The target was the Barwin domain of pro-hevein from Hevea brasiliensis.

Target sequence: GSASNVLATYHLYNSQDHGWDLNAASAYCSTWDANKPYSWRSKYGWTAFCGPVGAHGQSSCGKCLSVTNTGTGAKTTVRIVDQCSNGGLDLDVNVFRQLDTDGKGYERGHITVNYQFVDCGD

Starting minibinder sequence: METPEEKIEFTKKGDGKDIEKKLEAVNELLENADKFSLELKKEVLLAVNMLFYKLKFKDIPKEIYKLYQALYVDIRNN

Structure prediction before any mutation:
Amino acid sequence: GSASNVLATYHLYNSQDHGWDLNAASAYCSTWDANKPYSWRSKYGWTAFCGPVGAHGQSSCGKCLSVTNTGTGAKTTVRIVDQCSNGGLDLDVNVFRQLDTDGKGYERGHITVNYQFVDCGD
Amino acid sequence: METPEEKIEFTKKGDGKDIEKKLEAVNELLENADKFSLELKKEVLLAVNMLFYKLKFKDIPKEIYKLYQALYVDIRNN
Repeated sequence: GSASNVLATYHLYNSQDHGWDLNAASAYCSTWDANKPYSWRSKYGWTAFCGPVGAHGQSSCGKCLSVTNTGTGAKTTVRIVDQCSNGGLDLDVNVFRQLDTDGKGYERGHITVNYQFVDCGD
Repeated sequence: METPEEKIEFTKKGDGKDIEKKLEAVNELLENADKFSLELKKEVLLAVNMLFYKLKFKDIPKEIYKLYQALYVDIRNN
């Protein structure tokens, strides 16, 4: 599934600083995924998911999205670790910085993205 | 005795100045966040996010970060 022109905000999960520990980040998906191997937890940057296409809640935990900033064309793959209520994505701050290559998202608090569910390759 | 709204505006100034005072304002906002409406909680979260965006993780006091996580979880569940 895919969606266009979706709101993406940012949150300081700071996954690397927490050793990719889902419990330390207070992530919703930690109930089911906290004991996944380090290689799984650290493979991709993290996001919360509540977008218009795809199941919300537990059903999307651990799935991967290809995310493109519509304003810059910057693109990356992320793993869903959390739920949200903004109708879109809530990207770890380091993922947000990676996508916000023109710097315009920072003060606004969000960017506009397209996303597509993709195979995580694990 | 600044209002929550005044603390939010002060914290959001991205001039790179007064970081210690901004952290103090954020601490007061977060300590009182349970009293705020959902809309005001979201405004606090944005202000804190904007301050933290510019800081290295090691420079964010652990107790302030814990309060930030608690606010985030509260907002996420509503």

All structures were predicted, and every statement about binding was inferred from them rather than measured.

The first step made the change Tyr53Ile in helix 3 of the binder, where the tyrosine lay against target Tyr10, Val93, Arg97 and Tyr106. The complex was predicted to form about as readily, and the starting design remained the parent sequence, the one on which further changes were made. Isoleucine kept all these neighbours except Tyr10, suggesting that a smaller hydrophobic side chain could serve this patch.

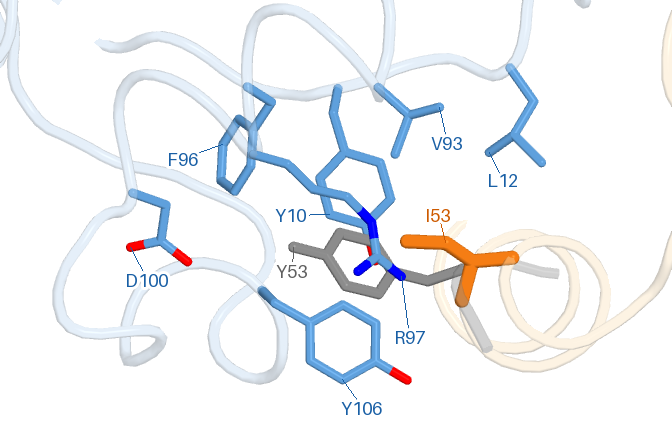
Tyr53Ile beside target Tyr10, Val93, Arg97 and Tyr106, with the old side chain gray, the new one orange and target residues blue. The close-ups each come from a single predicted structure, whose polar contacts are dashed; a bond that most other predictions lack is treated as absent in the text.

Met50Leu altered a helix 3 residue that touched target Tyr106 and Glu107. Predicted affinity was similar, and the change was not kept. Leucine reached both residues, although a backbone hydrogen bond to Tyr106 disappeared, so the two nonpolar side chains seemed largely interchangeable.

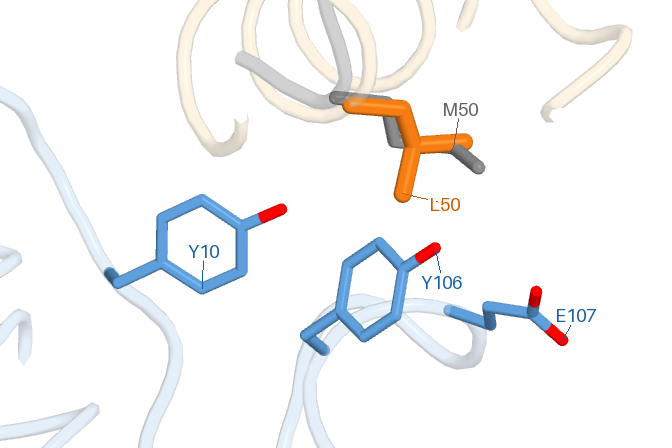
Met50Leu beside target Tyr10, Tyr106 and Glu107.

Tyr53His returned to the tyrosine resting on target Tyr10, Val93, Arg97 and Tyr106. The modelled binder held the target less firmly and was set aside. Histidine hydrogen-bonded to Arg97 and Tyr106 but lost Tyr10. Since isoleucine had also lost that contact without penalty, the likelier cause was a polar ring in a patch that preferred hydrophobic packing.

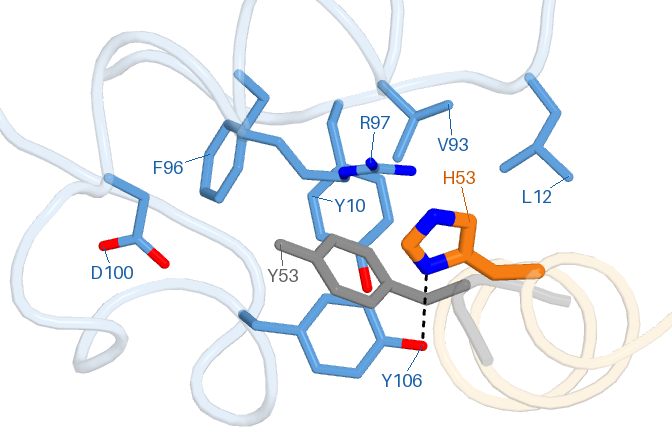
Tyr53His among target Tyr10, Val93, Arg97 and Tyr106.

The next step combined Phe52Glu in helix 3 with Tyr72His and Arg76Asn in helix 4. On the target, the phenylalanine had touched Leu12, the tyrosine had hydrogen-bonded to Tyr13, Asp82 and Asp90, and the arginine had formed a salt bridge with Asp82. Computed binding held steady, leaving the parent sequence unchanged. His72 bonded to target His11 and Asp90, and Asn76 to target Gln83 and Ser85, while Glu52 approached the like charge of target Asp17. Gains and losses may have cancelled.

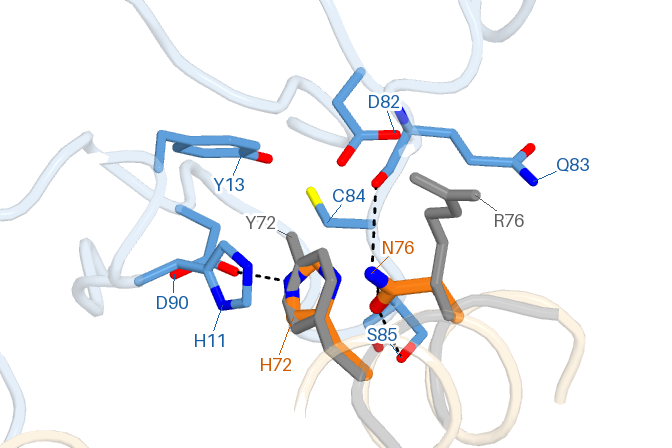
Arg76Asn and Tyr72His near target His11, Asp82, Gln83, Ser85 and Asp90.

Leu45Tyr and Lys54Arg in helix 3 were then tried with Phe57Lys in the following loop. The leucine had no stable contact, the lysine touched target Tyr106, and the phenylalanine lay against target Asn14, Asp17 and His18. The complex was predicted to form more readily, and this variant became the parent sequence. Tyr45 hydrogen-bonded to target His11, Asp90 and the Tyr10 backbone, Arg54 stayed on target Tyr106, and Lys57 formed a salt bridge with target Asp17. The added polar pairings probably helped, although no single change could be credited.

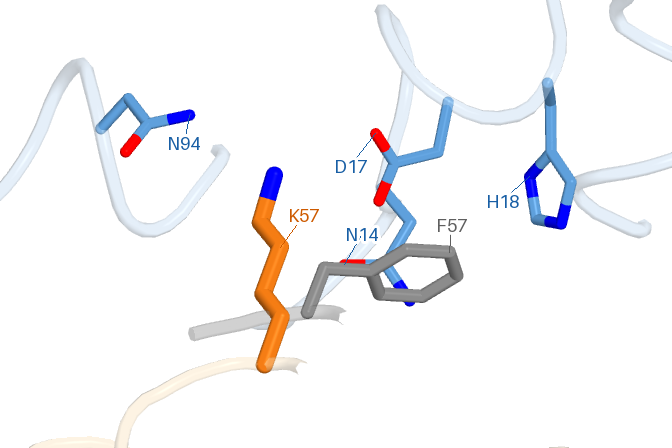
Phe57Lys beside target Asn14, Asp17 and His18.

Asn49Phe and Gln69Phe followed. Asn49, in helix 3, had touched target Tyr10 and hydrogen-bonded to its backbone, whereas Gln69, in helix 4, only grazed target His18 and Ala24 through Ser26. Predicted affinity was far lower, and both changes were dropped. The binder could no longer be placed reliably, so no new contacts could be assigned. Replacing a backbone-bonding amide with a bulky ring was one plausible cause.

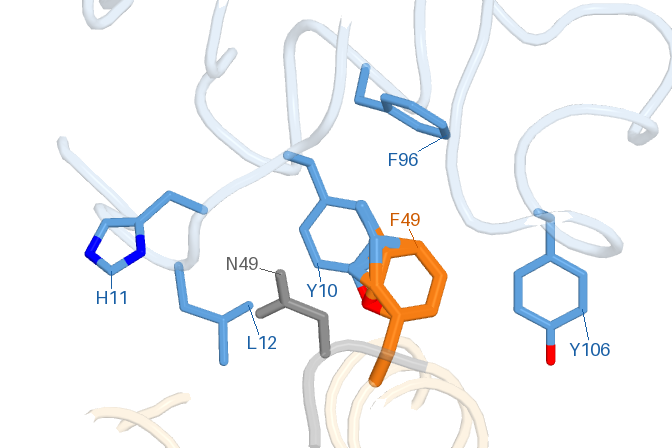
Asn49Phe near target Tyr10, His11 and Leu12.

Tyr65Trp enlarged a helix 4 residue that hydrogen-bonded to target Asn14 and the Leu12 backbone. In the prediction, the binder held the target much less firmly, and the change was discarded. Tryptophan touched both residues but bonded to neither, perhaps because its larger ring fitted poorly against this target loop.

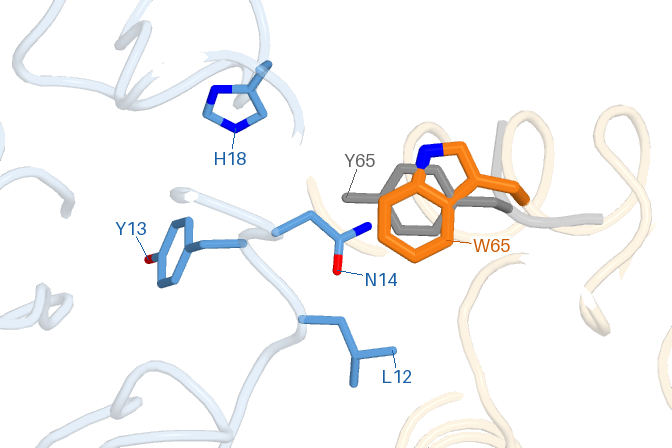
Tyr65Trp beside target Leu12, Tyr13, Asn14 and His18.

Tyr65Ser and Tyr72His replaced two tyrosines, the first bonded to target Leu12 and Asn14 and the second to target Tyr13 and Asp82. Computed binding stayed about level, and the parent sequence stood. Ser65 made no lasting contact, while His72 touched target His11 and bonded to Asp82. Vacating position 65 may have cost less than crowding it, or the histidine may have offset the loss.

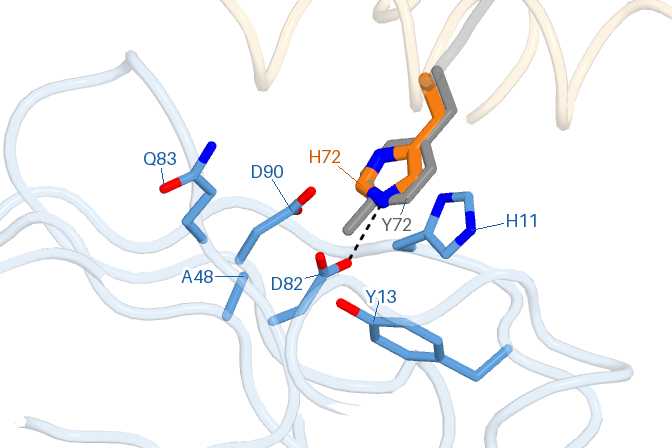
Tyr72His beside target His11, Tyr13, Asp82 and Asp90.

Tyr72His was next paired with Leu46Phe in helix 3. The leucine had touched target Gly109, and the tyrosine had lain against target His11 and Asp82. The complex was expected to form more readily, and both changes were carried forward. Phe46 reached target Arg108 as well as Gly109, and His72 kept the His11 contact and the Asp82 hydrogen bond. Either broader packing at 46 or a better fit at 72 could have contributed.

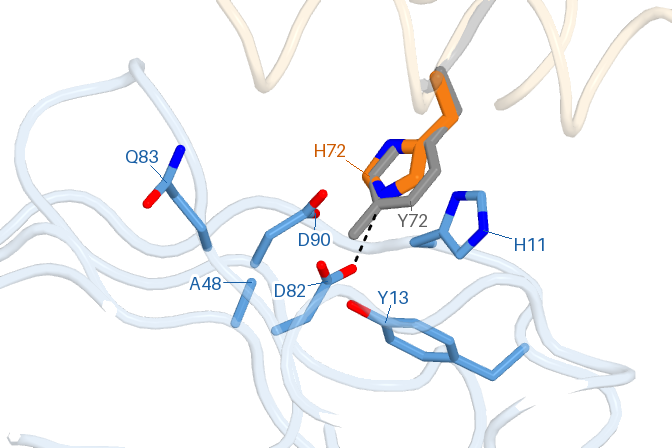
Tyr72His among target His11, Tyr13, Asp82 and Gln83.

Lys56Pro changed a binder loop residue that had no persistent contact with the target. Predicted affinity was higher, and the proline entered the parent sequence. It made no stable contact either, so the contacts did not explain the gain. Proline restricts the backbone and may have steadied the loop carrying Lys57.

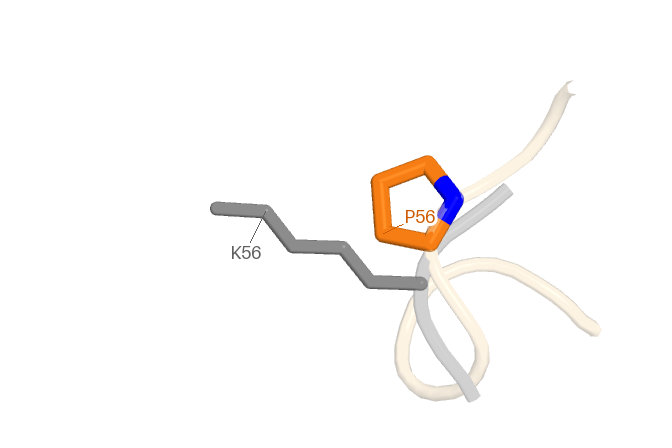
Lys56Pro, with no target residue near enough to be drawn.

His72Gln, Ile75His and Arg76Tyr were introduced together in helix 4. The histidine had bonded to target Asp82 and the isoleucine backbone to target Ser85, while the arginine paired with Asp82 and contacted target Ser26, Tyr28 and Gln83. The modelled binder held the target far less firmly, and none of the changes was retained. Its placement became uncertain, possibly because both partners of Asp82 had been replaced at once.

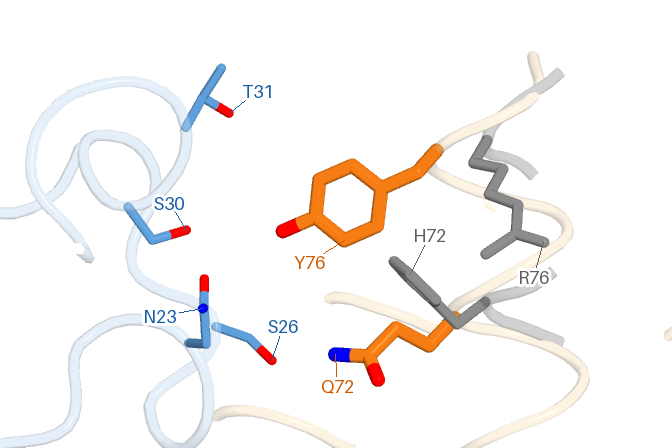
Arg76Tyr and His72Gln near target Asn23, Ser26, Ser30 and Thr31, with the parent binder superposed on the variant's pose.

His72Tyr restored the original residue where histidine touched target His11 and bonded to Asp82. Predicted binding deteriorated sharply, so histidine stayed. Tyrosine regained its bond to target Tyr13, but binder Tyr45, Asn49 and Tyr53 lost hydrogen bonds to target Asp90, Tyr10 and Asp100, respectively. This step isolated the value of His72 in this background and suggested that the larger ring gained local contacts at the expense of the wider interface.

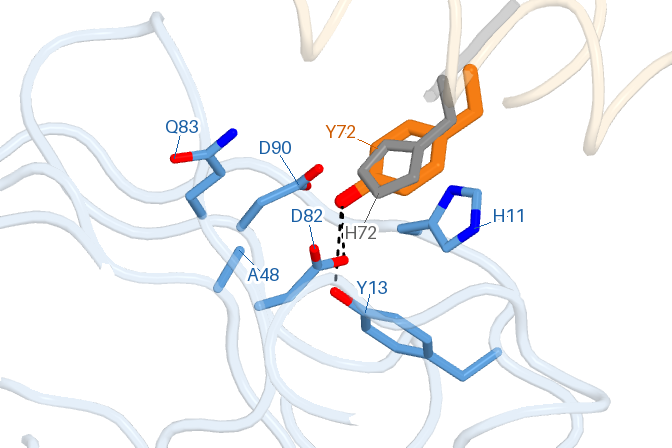
His72Tyr beside target His11, Tyr13, Asp82 and Asp90.

Another step combined Tyr65Val, His72Asn and, just beyond helix 4, Asn77Gln. The tyrosine had bonded to target Leu12, Tyr13 and Asn14, the histidine to target Asp82, and the asparagine to target Gln83. The complex was predicted to form far less readily, and the variant was dropped. No dependable binding arrangement emerged, perhaps because several anchors were disturbed together, and the loss could not be assigned to one change.

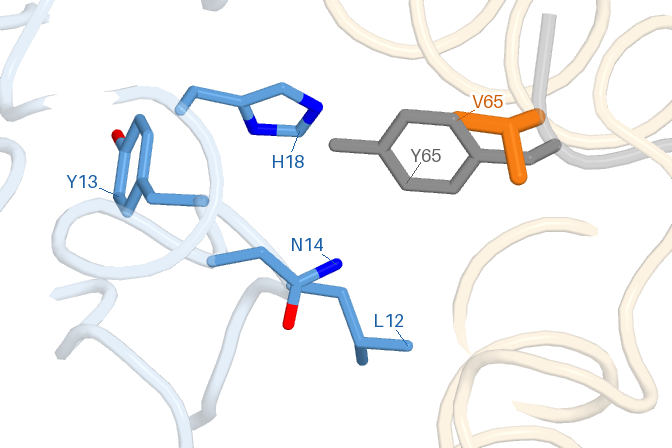
Tyr65Val near target Leu12, Tyr13, Asn14 and His18.

Asn49Phe was then tried alone, replacing the asparagine that lay against target Tyr10 and hydrogen-bonded with it. Computed affinity was far lower, and the parent sequence was kept. The binder again lacked a reliable position, showing that this change was disruptive without Gln69Phe, probably because phenylalanine was too bulky and its ring could not bond to the target backbone.

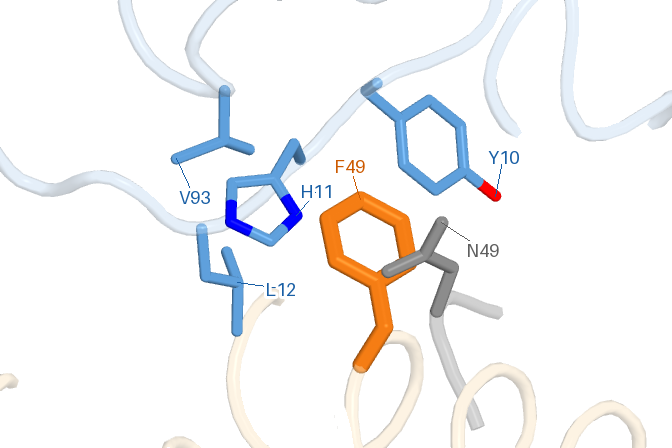
Asn49Phe near target Tyr10, His11, Leu12 and Val93.

The best design overall carried Leu45Tyr, Leu46Phe, Lys54Arg, Lys56Pro, Phe57Lys and Tyr72His. It was predicted to bind far better than the starting design, with a confidently modelled interface.

Final sequence: METPEEKIEFTKKGDGKDIEKKLEAVNELLENADKFSLELKKEVYFAVNMLFYRLPKKDIPKEIYKLYQALHVDIRNN

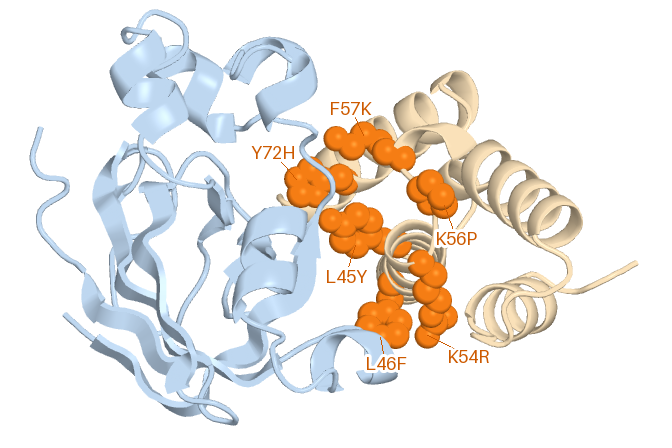
The final complex, with the target pale blue, the binder pale orange and side chains that differ from the start as orange spheres.

Taken together, the predictions favored a binder whose helices 3 and 4 hydrogen-bonded along target Tyr10 to Asn14. In helix 3, they favored a small amide at 49 and a hydrophobic residue, tyrosine or isoleucine, at 53. In helix 4, they favored tyrosine at 65 and a compact histidine at 72 against target His11 and Asp82. Binder Tyr68 and Arg76 also carried contacts, although the former was never varied and the latter was replaced in one combination without net loss. Proline at 56 was favored on its own, whereas aromatic residues at 45 and 46, arginine at 54 and a positive charge at 57 facing target Asp17 were supported only in combinations. The predictions argued against phenylalanine at 49, histidine at 53, tryptophan at 65 and a return to tyrosine at 72, even where the substitute made additional local contacts.